# Fitting a nanobody to a charged, patchy surface on SecB

How do you grip a surface where a few greasy side chains lie among many charged ones? On our target, the protein-export chaperone SecB from Parabacteroides, a binder meets helix, strand and an acidic loop, and any polar group it buries gives up water and needs a new partner.

Here is the target sequence: MGEVKKAKFSFEKYIIEDATIHVSNKKMDKTINFNFELKGLIDKDQKIFELTLETSIKDKAESFLIEISAVATFKYVEDENGDIPMPFLLHNAPAILFPYIRAYIANLSALSGIQTILLPTINMSGLAKELERNIKYKEKKPE

And here is the starting nanobody: QVQLQESGGGLVQPGGSLRLSCAASGTIDDLGLMGWYRQAPGKERELVASIFSNGSADYAESVEGRFTISRDNVKNTLYLQMNSLKPEDTAMYYCRDYWTGSWGQGTQVTVSS

Backbone model:
């Protein structure tokens, strides 16, 4: 019997909570530095995973600075043991969100009148490990 | 692959305490979320507690306030401190590594007078 497997989780939405771009009169350097931080919050009661991606991008000459804070919401289905599908969350959630942020940055830079900034290829295995170190269960509210 | 070995089970009277240990070996740099499960005879395996490498933990309602999960990331060992044990806590207790999906072979906990 061939059945289509149910998705372990679904991407519900993302929000750019904060976005800033600063541009100066300096000549843009070819060297672009980026920094990102991943954080996660699991709400077991609602079966929701919130992924936060903080991104900071600047060139070596500091002709521009882009800072983005994005939050993505995923719903997940517990596995056969009643557990969170952790490998899917840690590997797939960042991989789903990242292309949207890449596109957002490309459009923000181009529409701001500077050279279009395209994020380079990112090591996804390192992202999953970093996320695991910064993921937490949502604390229950006091009665 | 990660190999998991539980220890610390035994026979204890109601109200007593036990501390379970789970030693992890193998591809240890992949260890992340880990958990304790239990299975009583004739029942399905259930999650007891889980803990991230950063110490964030969650508990089943039936054990909250009585059990404490902890881990030692240097020794790659997961612990379950079980206090105020009840007959309904009688089960085979299993350690799981969520990253690989690996299970230990289990350690028996029996709570009876």
């Amino acid at each position: 019997m061939g059945e289509v497997k149910k998705a372990k989780f679904s991407f519900e939405k993302y929000i750019i909570e904060d976005a800033t771009i600063h541009v100066s009169n300096k000549k843009m350097d070819k060297t672009i530095n980026f920094n990102f931080e991943l954080k996660g919050l699991i709400d077991k009661d609602q079966k929701i995973f919130e992924l936060t991606l903080e991104t900071s991008i600047k060139d070596k000459a500091e002709s521009f600075l882009i800072e983005i804070s994005a939050v993505a919401t995923f719903k997940y289905v517990e596995d056969e043991n009643g557990d969170i599908p952790m490998p899917f969350l840690l590997h797939n959630a960042p991989a789903i969100l990242f292309p949207y942020i890449r596109a957002y940055i490309a459009n923000l830079s181009a529409l701001s009148g500077i050279q279009t900034i395209l994020l380079p290829t990112i090591n996804m295995s390192g992202l999953a490990k970093e996320l695991e170190r910064n993921i937490k269960y949502k604390e229950k509210k006091p009665e | 692959q990660v190999q998991l070995q539980e220890s610390g089970g035994g026979l204890v009277q109601p109200g007593g305490s036990l501390r379970l240990s789970c030693a992890a070996s193998g591809t240890i740099d992949d260890l992340g979320l880990m958990g304790w499960y239990r299975q009583a005879p004739g029942k399905e395996r259930e999650l007891v507690a889980s803990i991230f490498s950063n110490g964030s933990a969650d508990y089943a309602e039936s054990v909250e306030g009585r059990f404490t999960i902890s881990r030692d990331n240097v020794k790659n060992t997961l612990y379950l401190q079980m206090n105020s044990l009840k007959p309904e806590d009688t089960a085979m207790y299993y350690c799981r590594d969520y990253w690989t999906g690996s299970w230990g072979q289990g350690t028996q906990v029996t709570v009876s007078s």

Numbering runs sequentially along each chain, without an antibody scheme. Structures and outcomes alike are computed, not measured, with each swap judged by how a model rates the predicted interface. We compare every variant with the best design so far, which I call the template.

## L31I

We begin in the binder's CDR1, where Leu31 has no steady contact with the target. The predicted affinity for L31I is essentially unaltered, so we keep the template. Ile31 makes no steady contact either, which probably explains the indifference, although the binder's Trp99 now packs against target Lys129 and Glu132.

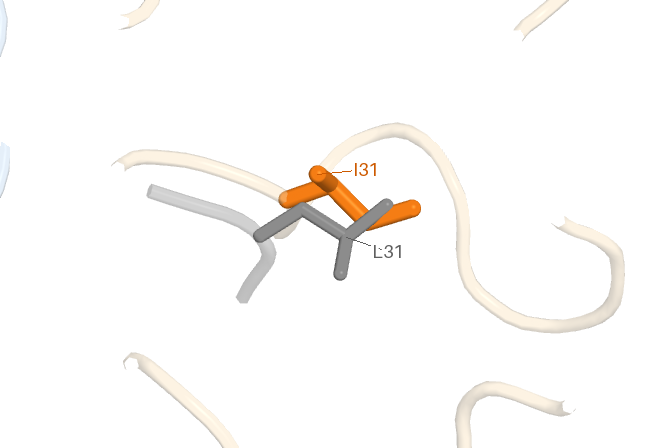
L31I, with the old side chain gray and the new one orange; target residues, blue in these close-ups, are too distant to be drawn here. Dashes in these pictures mark polar contacts in a single prediction; a bond that most other predictions lack is treated as absent in the text.

## A57V

The binder's Ala57, in CDR2, only grazes target Tyr137. The modeled complex suggests that A57V loosens binding, and the template stays. No reliable pose emerges, so I can only suspect that a branched side chain fits poorly here.

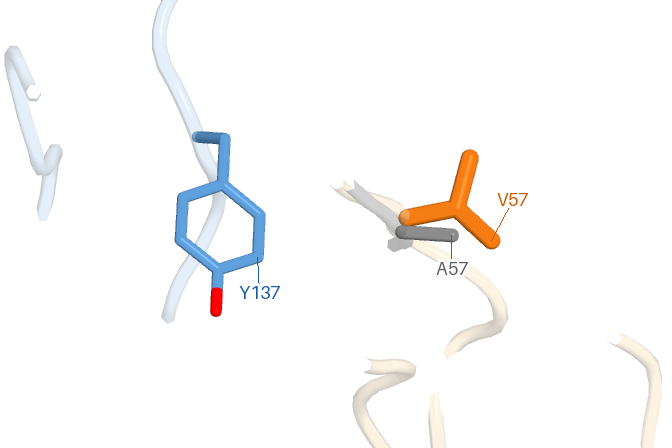
A57V beside target Tyr137.

## A57T

Threonine offers a hydroxyl at that same light contact with Tyr137. After A57T, the binder is predicted to hold on more loosely, again without a dependable pose, so alanine remains. Valine and threonine both branch at the beta carbon, which points to shape more than polarity.

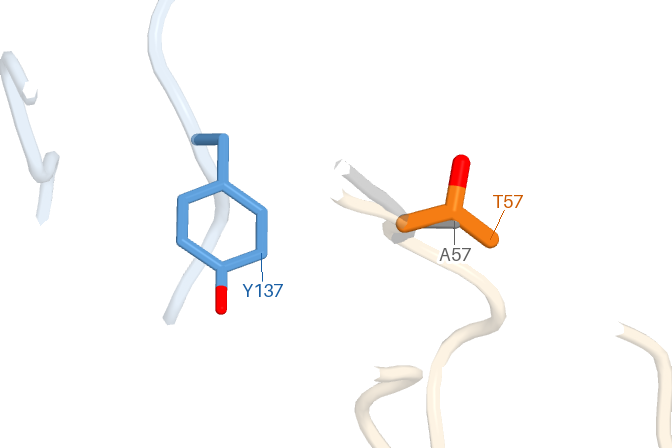
A57T beside target Tyr137.

## S56T

Next door, the binder's Ser56 packs against target Lys136 and hydrogen-bonds to the backbone of Tyr137. For S56T, the model predicts about the same binding, and we keep serine. Thr56 packs on Tyr137 instead, while the binder's Ser50 loses its hydrogen bond to that tyrosine and Phe52 leaves target Ile42. The contacts don't explain why those losses cost so little.

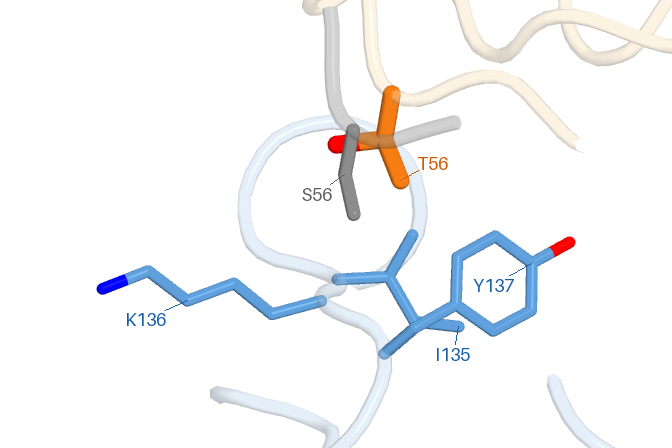
S56T with target Ile135, Lys136 and Tyr137.

## N54Q

The binder's Asn54, also in CDR2, packs on target Arg133 and hydrogen-bonds to the backbones of Arg133 and Ile135. Predicted affinity for N54Q is severely compromised, and the template stands. The model cannot place this variant with confidence. Glutamine keeps the amide but adds a methylene, probably overshooting backbone partners that cannot easily move.

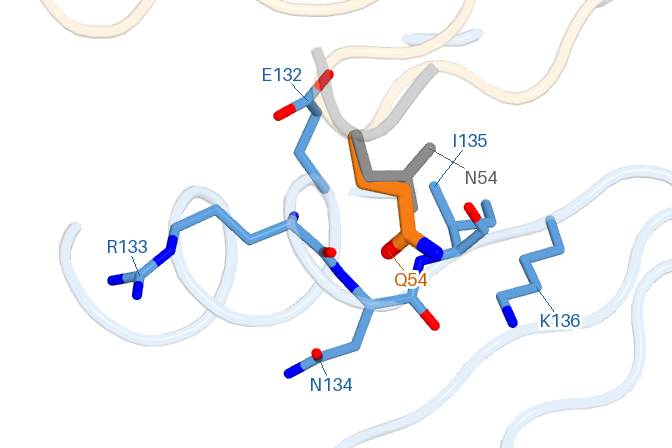
N54Q laid onto the template's pose, with target residues Glu132 through Lys136.

## N54D

Aspartate matches the length of Asn54 as it reaches toward Arg133 and Ile135, but carries a charge. The modeling suggests that N54D loosens binding drastically, leaving no convincing pose, so asparagine stays. A carboxylate cannot donate hydrogen bonds to backbone carbonyls. Together, these variants suggest that the position needs both the right reach and a donor.

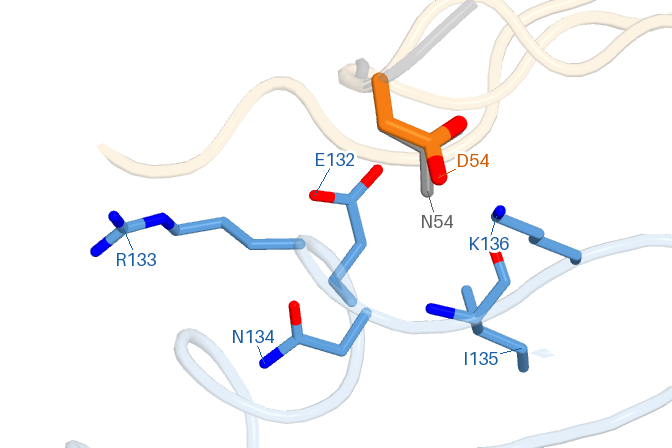
N54D laid onto the template's pose, with target residues Glu132 through Lys136.

## G32V

Back in CDR1, the binder's Gly32 just brushes target Glu132. After G32V, the expected grip is far weaker, and we retain glycine. There is no trustworthy pose to inspect. Valine may crowd the target's helix, or the loop may need a backbone conformation that glycine adopts more easily.

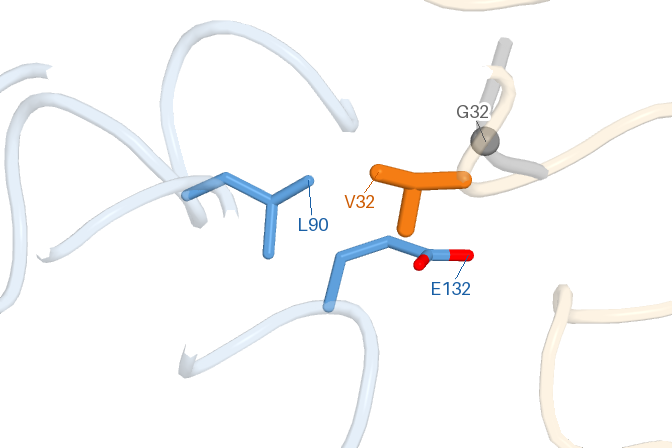
G32V laid onto the template's pose, near target Leu90 and Glu132.

## D58Y

The binder's Asp58, in CDR2, packs against target Lys44 and Tyr137 and forms a salt bridge with the lysine. The model predicts improved binding for D58Y, which becomes our template. Tyr58 packs on the same residues without the salt bridge, and the binder's Ser53 loses its backbone hydrogen bond to target Glu132. Perhaps the ring's broader surface compensates in this setting, since exposed salt bridges often contribute little.

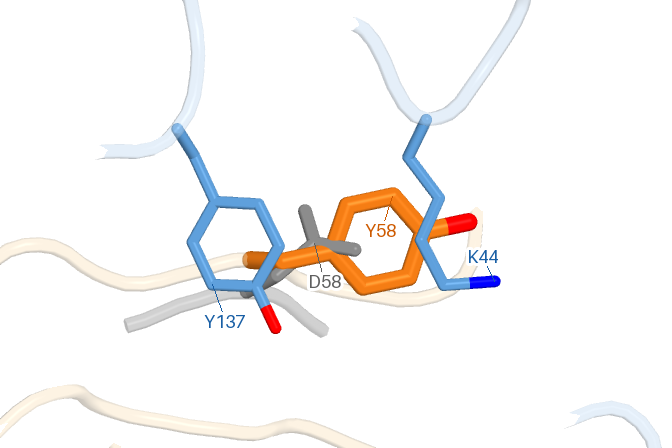
D58Y with target Lys44 and Tyr137.

## F52I

The binder's Phe52 sits in CDR2 against target Ile42, Met86, Ile135 and Tyr137. For F52I, predicted affinity falls sharply, so the template is unchanged. No credible pose is found. Isoleucine is hydrophobic too, but probably lacks the reach and flat face to span this patch.

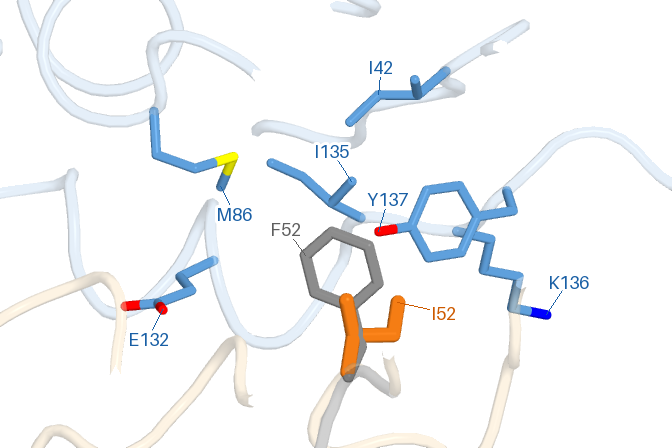
F52I laid onto the template's pose, with target Ile42, Met86, Ile135, Tyr137 and neighbors.

## Y58F

Now we remove the hydroxyl from the binder's Tyr58, which rests on target Lys44 and Tyr137. The modeled complex suggests that Y58F weakens binding, and we keep tyrosine. Phe58 touches the same residues, but the pose shifts and the binder's Glu64 loses its salt bridge to target Lys140. A polar tip may suit this charged neighborhood, although no hydrogen bond from that hydroxyl is evident.

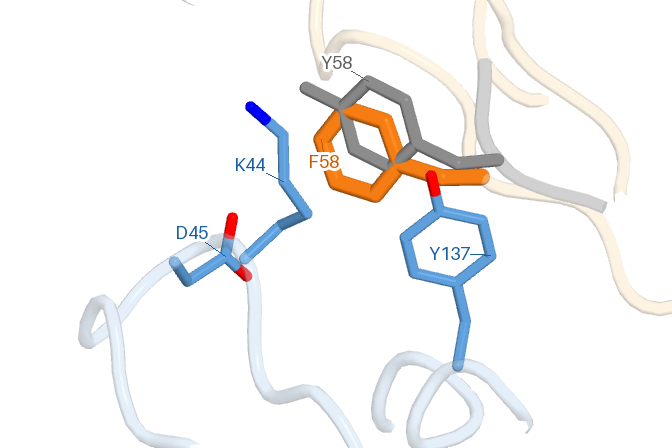
Y58F with target Lys44, Asp45 and Tyr137.

## Y98R

Over in CDR3, the binder's Tyr98 packs against Asp83 in the target's acidic loop. After Y98R, the binder is predicted to hold on more tightly, and we carry the swap forward.

Arg98 forms salt bridges with target Asp79 and Asp83, hydrogen-bonds to the Ile84 backbone and packs on Met86. The binder's Tyr37 and Leu47 now engage target Asn81, and Leu33 reaches Ile84, while Arg96 gives up its bridge to Asp83 and Phe52 leaves Met86. A long, positive side chain likely complements this loop better than a neutral ring does.

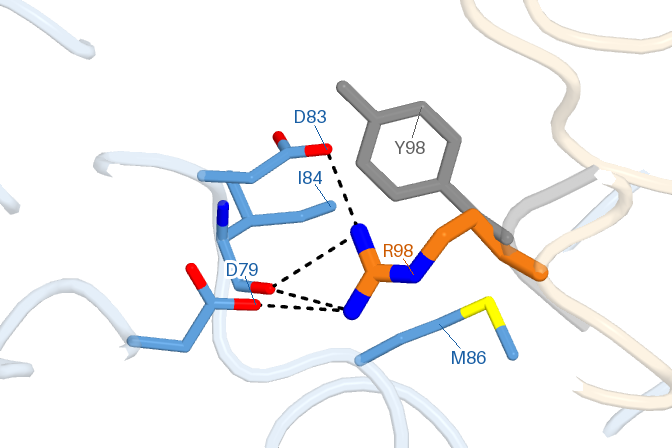
Y98R with target Asp79, Asp83, Ile84 and Met86.

## L33A

The binder's Leu33, in CDR1, packs on target Ile84 and Met86, while its backbone hydrogen-bonds to Glu132. The model predicts better binding for L33A, so this is the new template.

Ala33 keeps the Met86 contact and the backbone bond. The binder's Phe52 regains Met86, whereas Trp99 loses it, and Arg98 trades its links to Asp79 and Ile84 for a hydrogen bond to target Tyr137. My reading is that the smaller side chain lets its neighbors settle more closely.

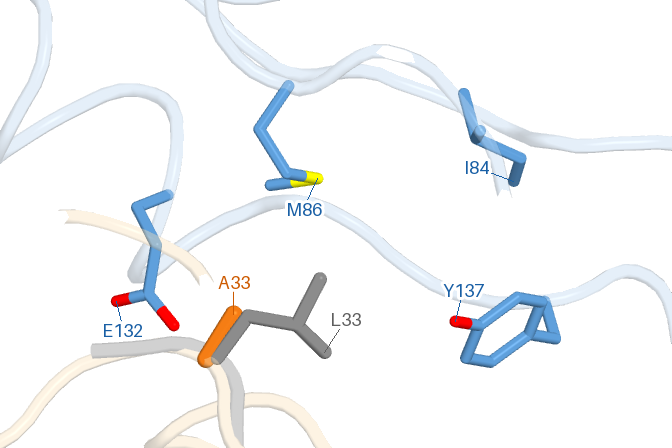
L33A with target Ile84, Met86, Glu132 and Tyr137.

## F52I alongside Ala33 and Arg98

In this template, the binder's Phe52 touches target Ile42, Met86, Glu132, Ile135 and Tyr137. Predicted affinity for F52I is again badly compromised, with no reliable pose, and phenylalanine stays. The altered surroundings apparently do not relieve the need for the ring.

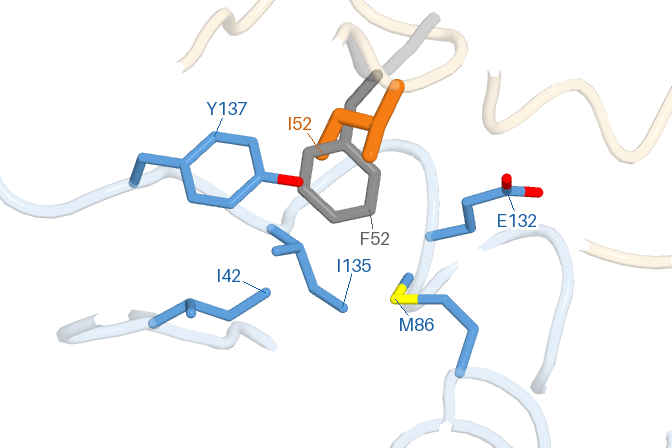
F52I with target Ile42, Met86, Glu132, Ile135 and Tyr137.

## Y58D

This swap restores aspartate where the binder's Tyr58 packs on target Lys44 and Tyr137. The modeling suggests that Y58D leaves binding about where it was, so the template keeps tyrosine.

Asp58 retains the packing and recovers the Lys44 salt bridge. Meanwhile, the binder's Trp99 moves from target Lys129 and Glu132 toward Met86, Pro87 and His91. Tyrosine's earlier advantage thus seems to depend on context, in a way the contacts don't explain. Both residues do have the polar tip that phenylalanine lacks.

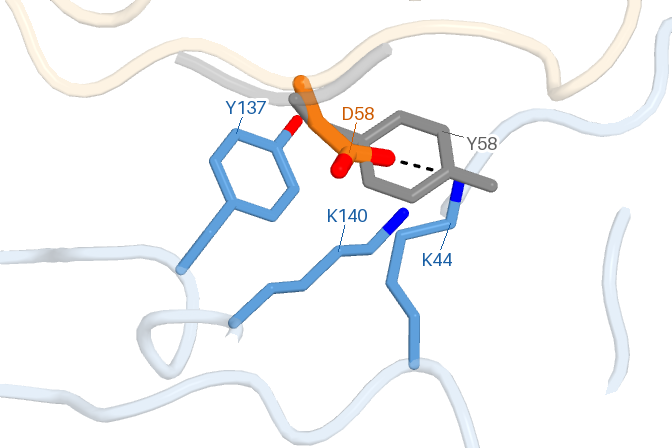
Y58D with target Lys44, Tyr137 and Lys140.

## S50M

The binder's Ser50, in CDR2, hydrogen-bonds to target Tyr137. After S50M, the computed hold is much looser, and we keep serine. The model finds no convincing pose. Methionine removes the hydroxyl and adds bulk; since S56T lost this hydrogen bond at little predicted cost, crowding may be the larger problem.

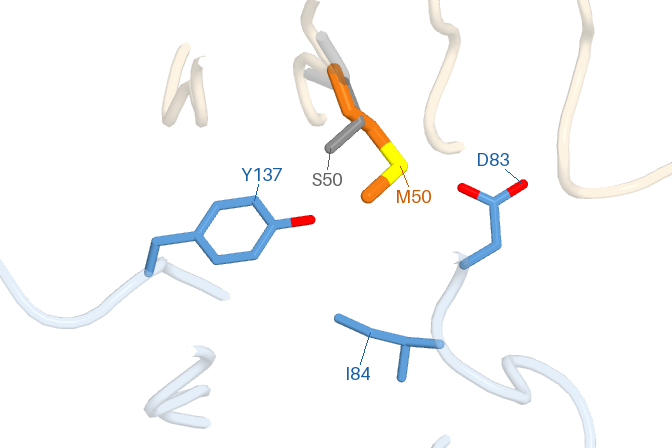
S50M with target Asp83, Ile84 and Tyr137.

## F52N

Here a small amide replaces the binder's Phe52 against target Ile42, Met86, Glu132, Ile135 and Tyr137. The model predicts greatly impaired binding for F52N, and the template stands. Again there is no dependable pose. Like isoleucine, asparagine probably underfills the space, and it also brings polar atoms into a largely greasy patch.

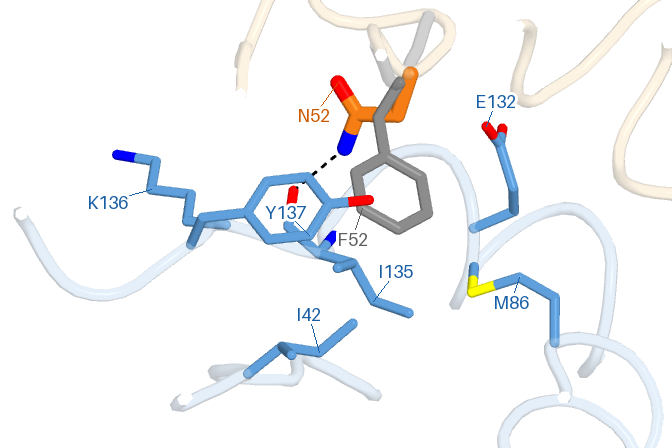
F52N laid onto the template's pose, with target Ile42, Met86, Ile135, Tyr137 and neighbors.

## L33A+D58Y+Y98R

The best design overall carries these swaps together. It is predicted to bind far better than the starting nanobody, though confidence in its interface is only moderate.

Here is its sequence: QVQLQESGGGLVQPGGSLRLSCAASGTIDDLGAMGWYRQAPGKERELVASIFSNGSAYYAESVEGRFTISRDNVKNTLYLQMNSLKPEDTAMYYCRDRWTGSWGQGTQVTVSS

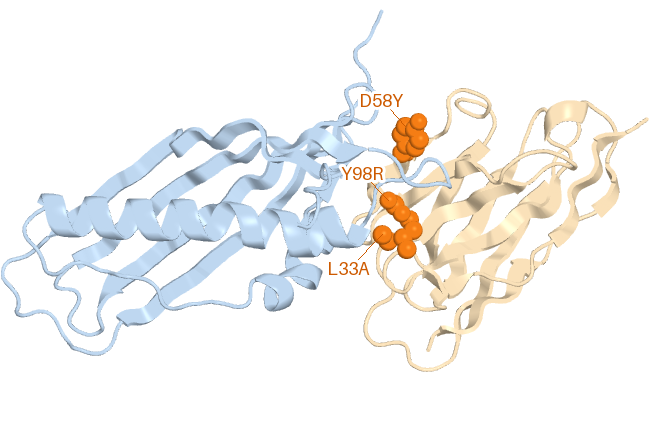
The whole final complex, with the target pale blue, the binder pale orange and the side chains that differ from the start as orange spheres.

## What this target wants

The predictions favor an aromatic ring at binder position 52, spanning target Ile42, Met86, Ile135 and Tyr137, and asparagine at 54 to meet the backbone where helix gives way to strand. Toward the acidic loop, they favor arginine at 98, paired with target Asp83. Binder position 58 does best with a polar tip beside target Lys44, with tyrosine and aspartate about even in the final setting. The binder's Trp99 covers target Leu90 and the nearby helix, though no swap tests it.

Around these anchors, the predictions favor small binder residues: Gly32, Ala33, Ser50 and Ala57. Positions 31 and 56 tolerate the conservative swaps we tried. They argue against added bulk at 32 and 50, beta branching at 57, a longer or acidic side chain at 54, phenylalanine at 58 and, consistently, giving up the ring at 52.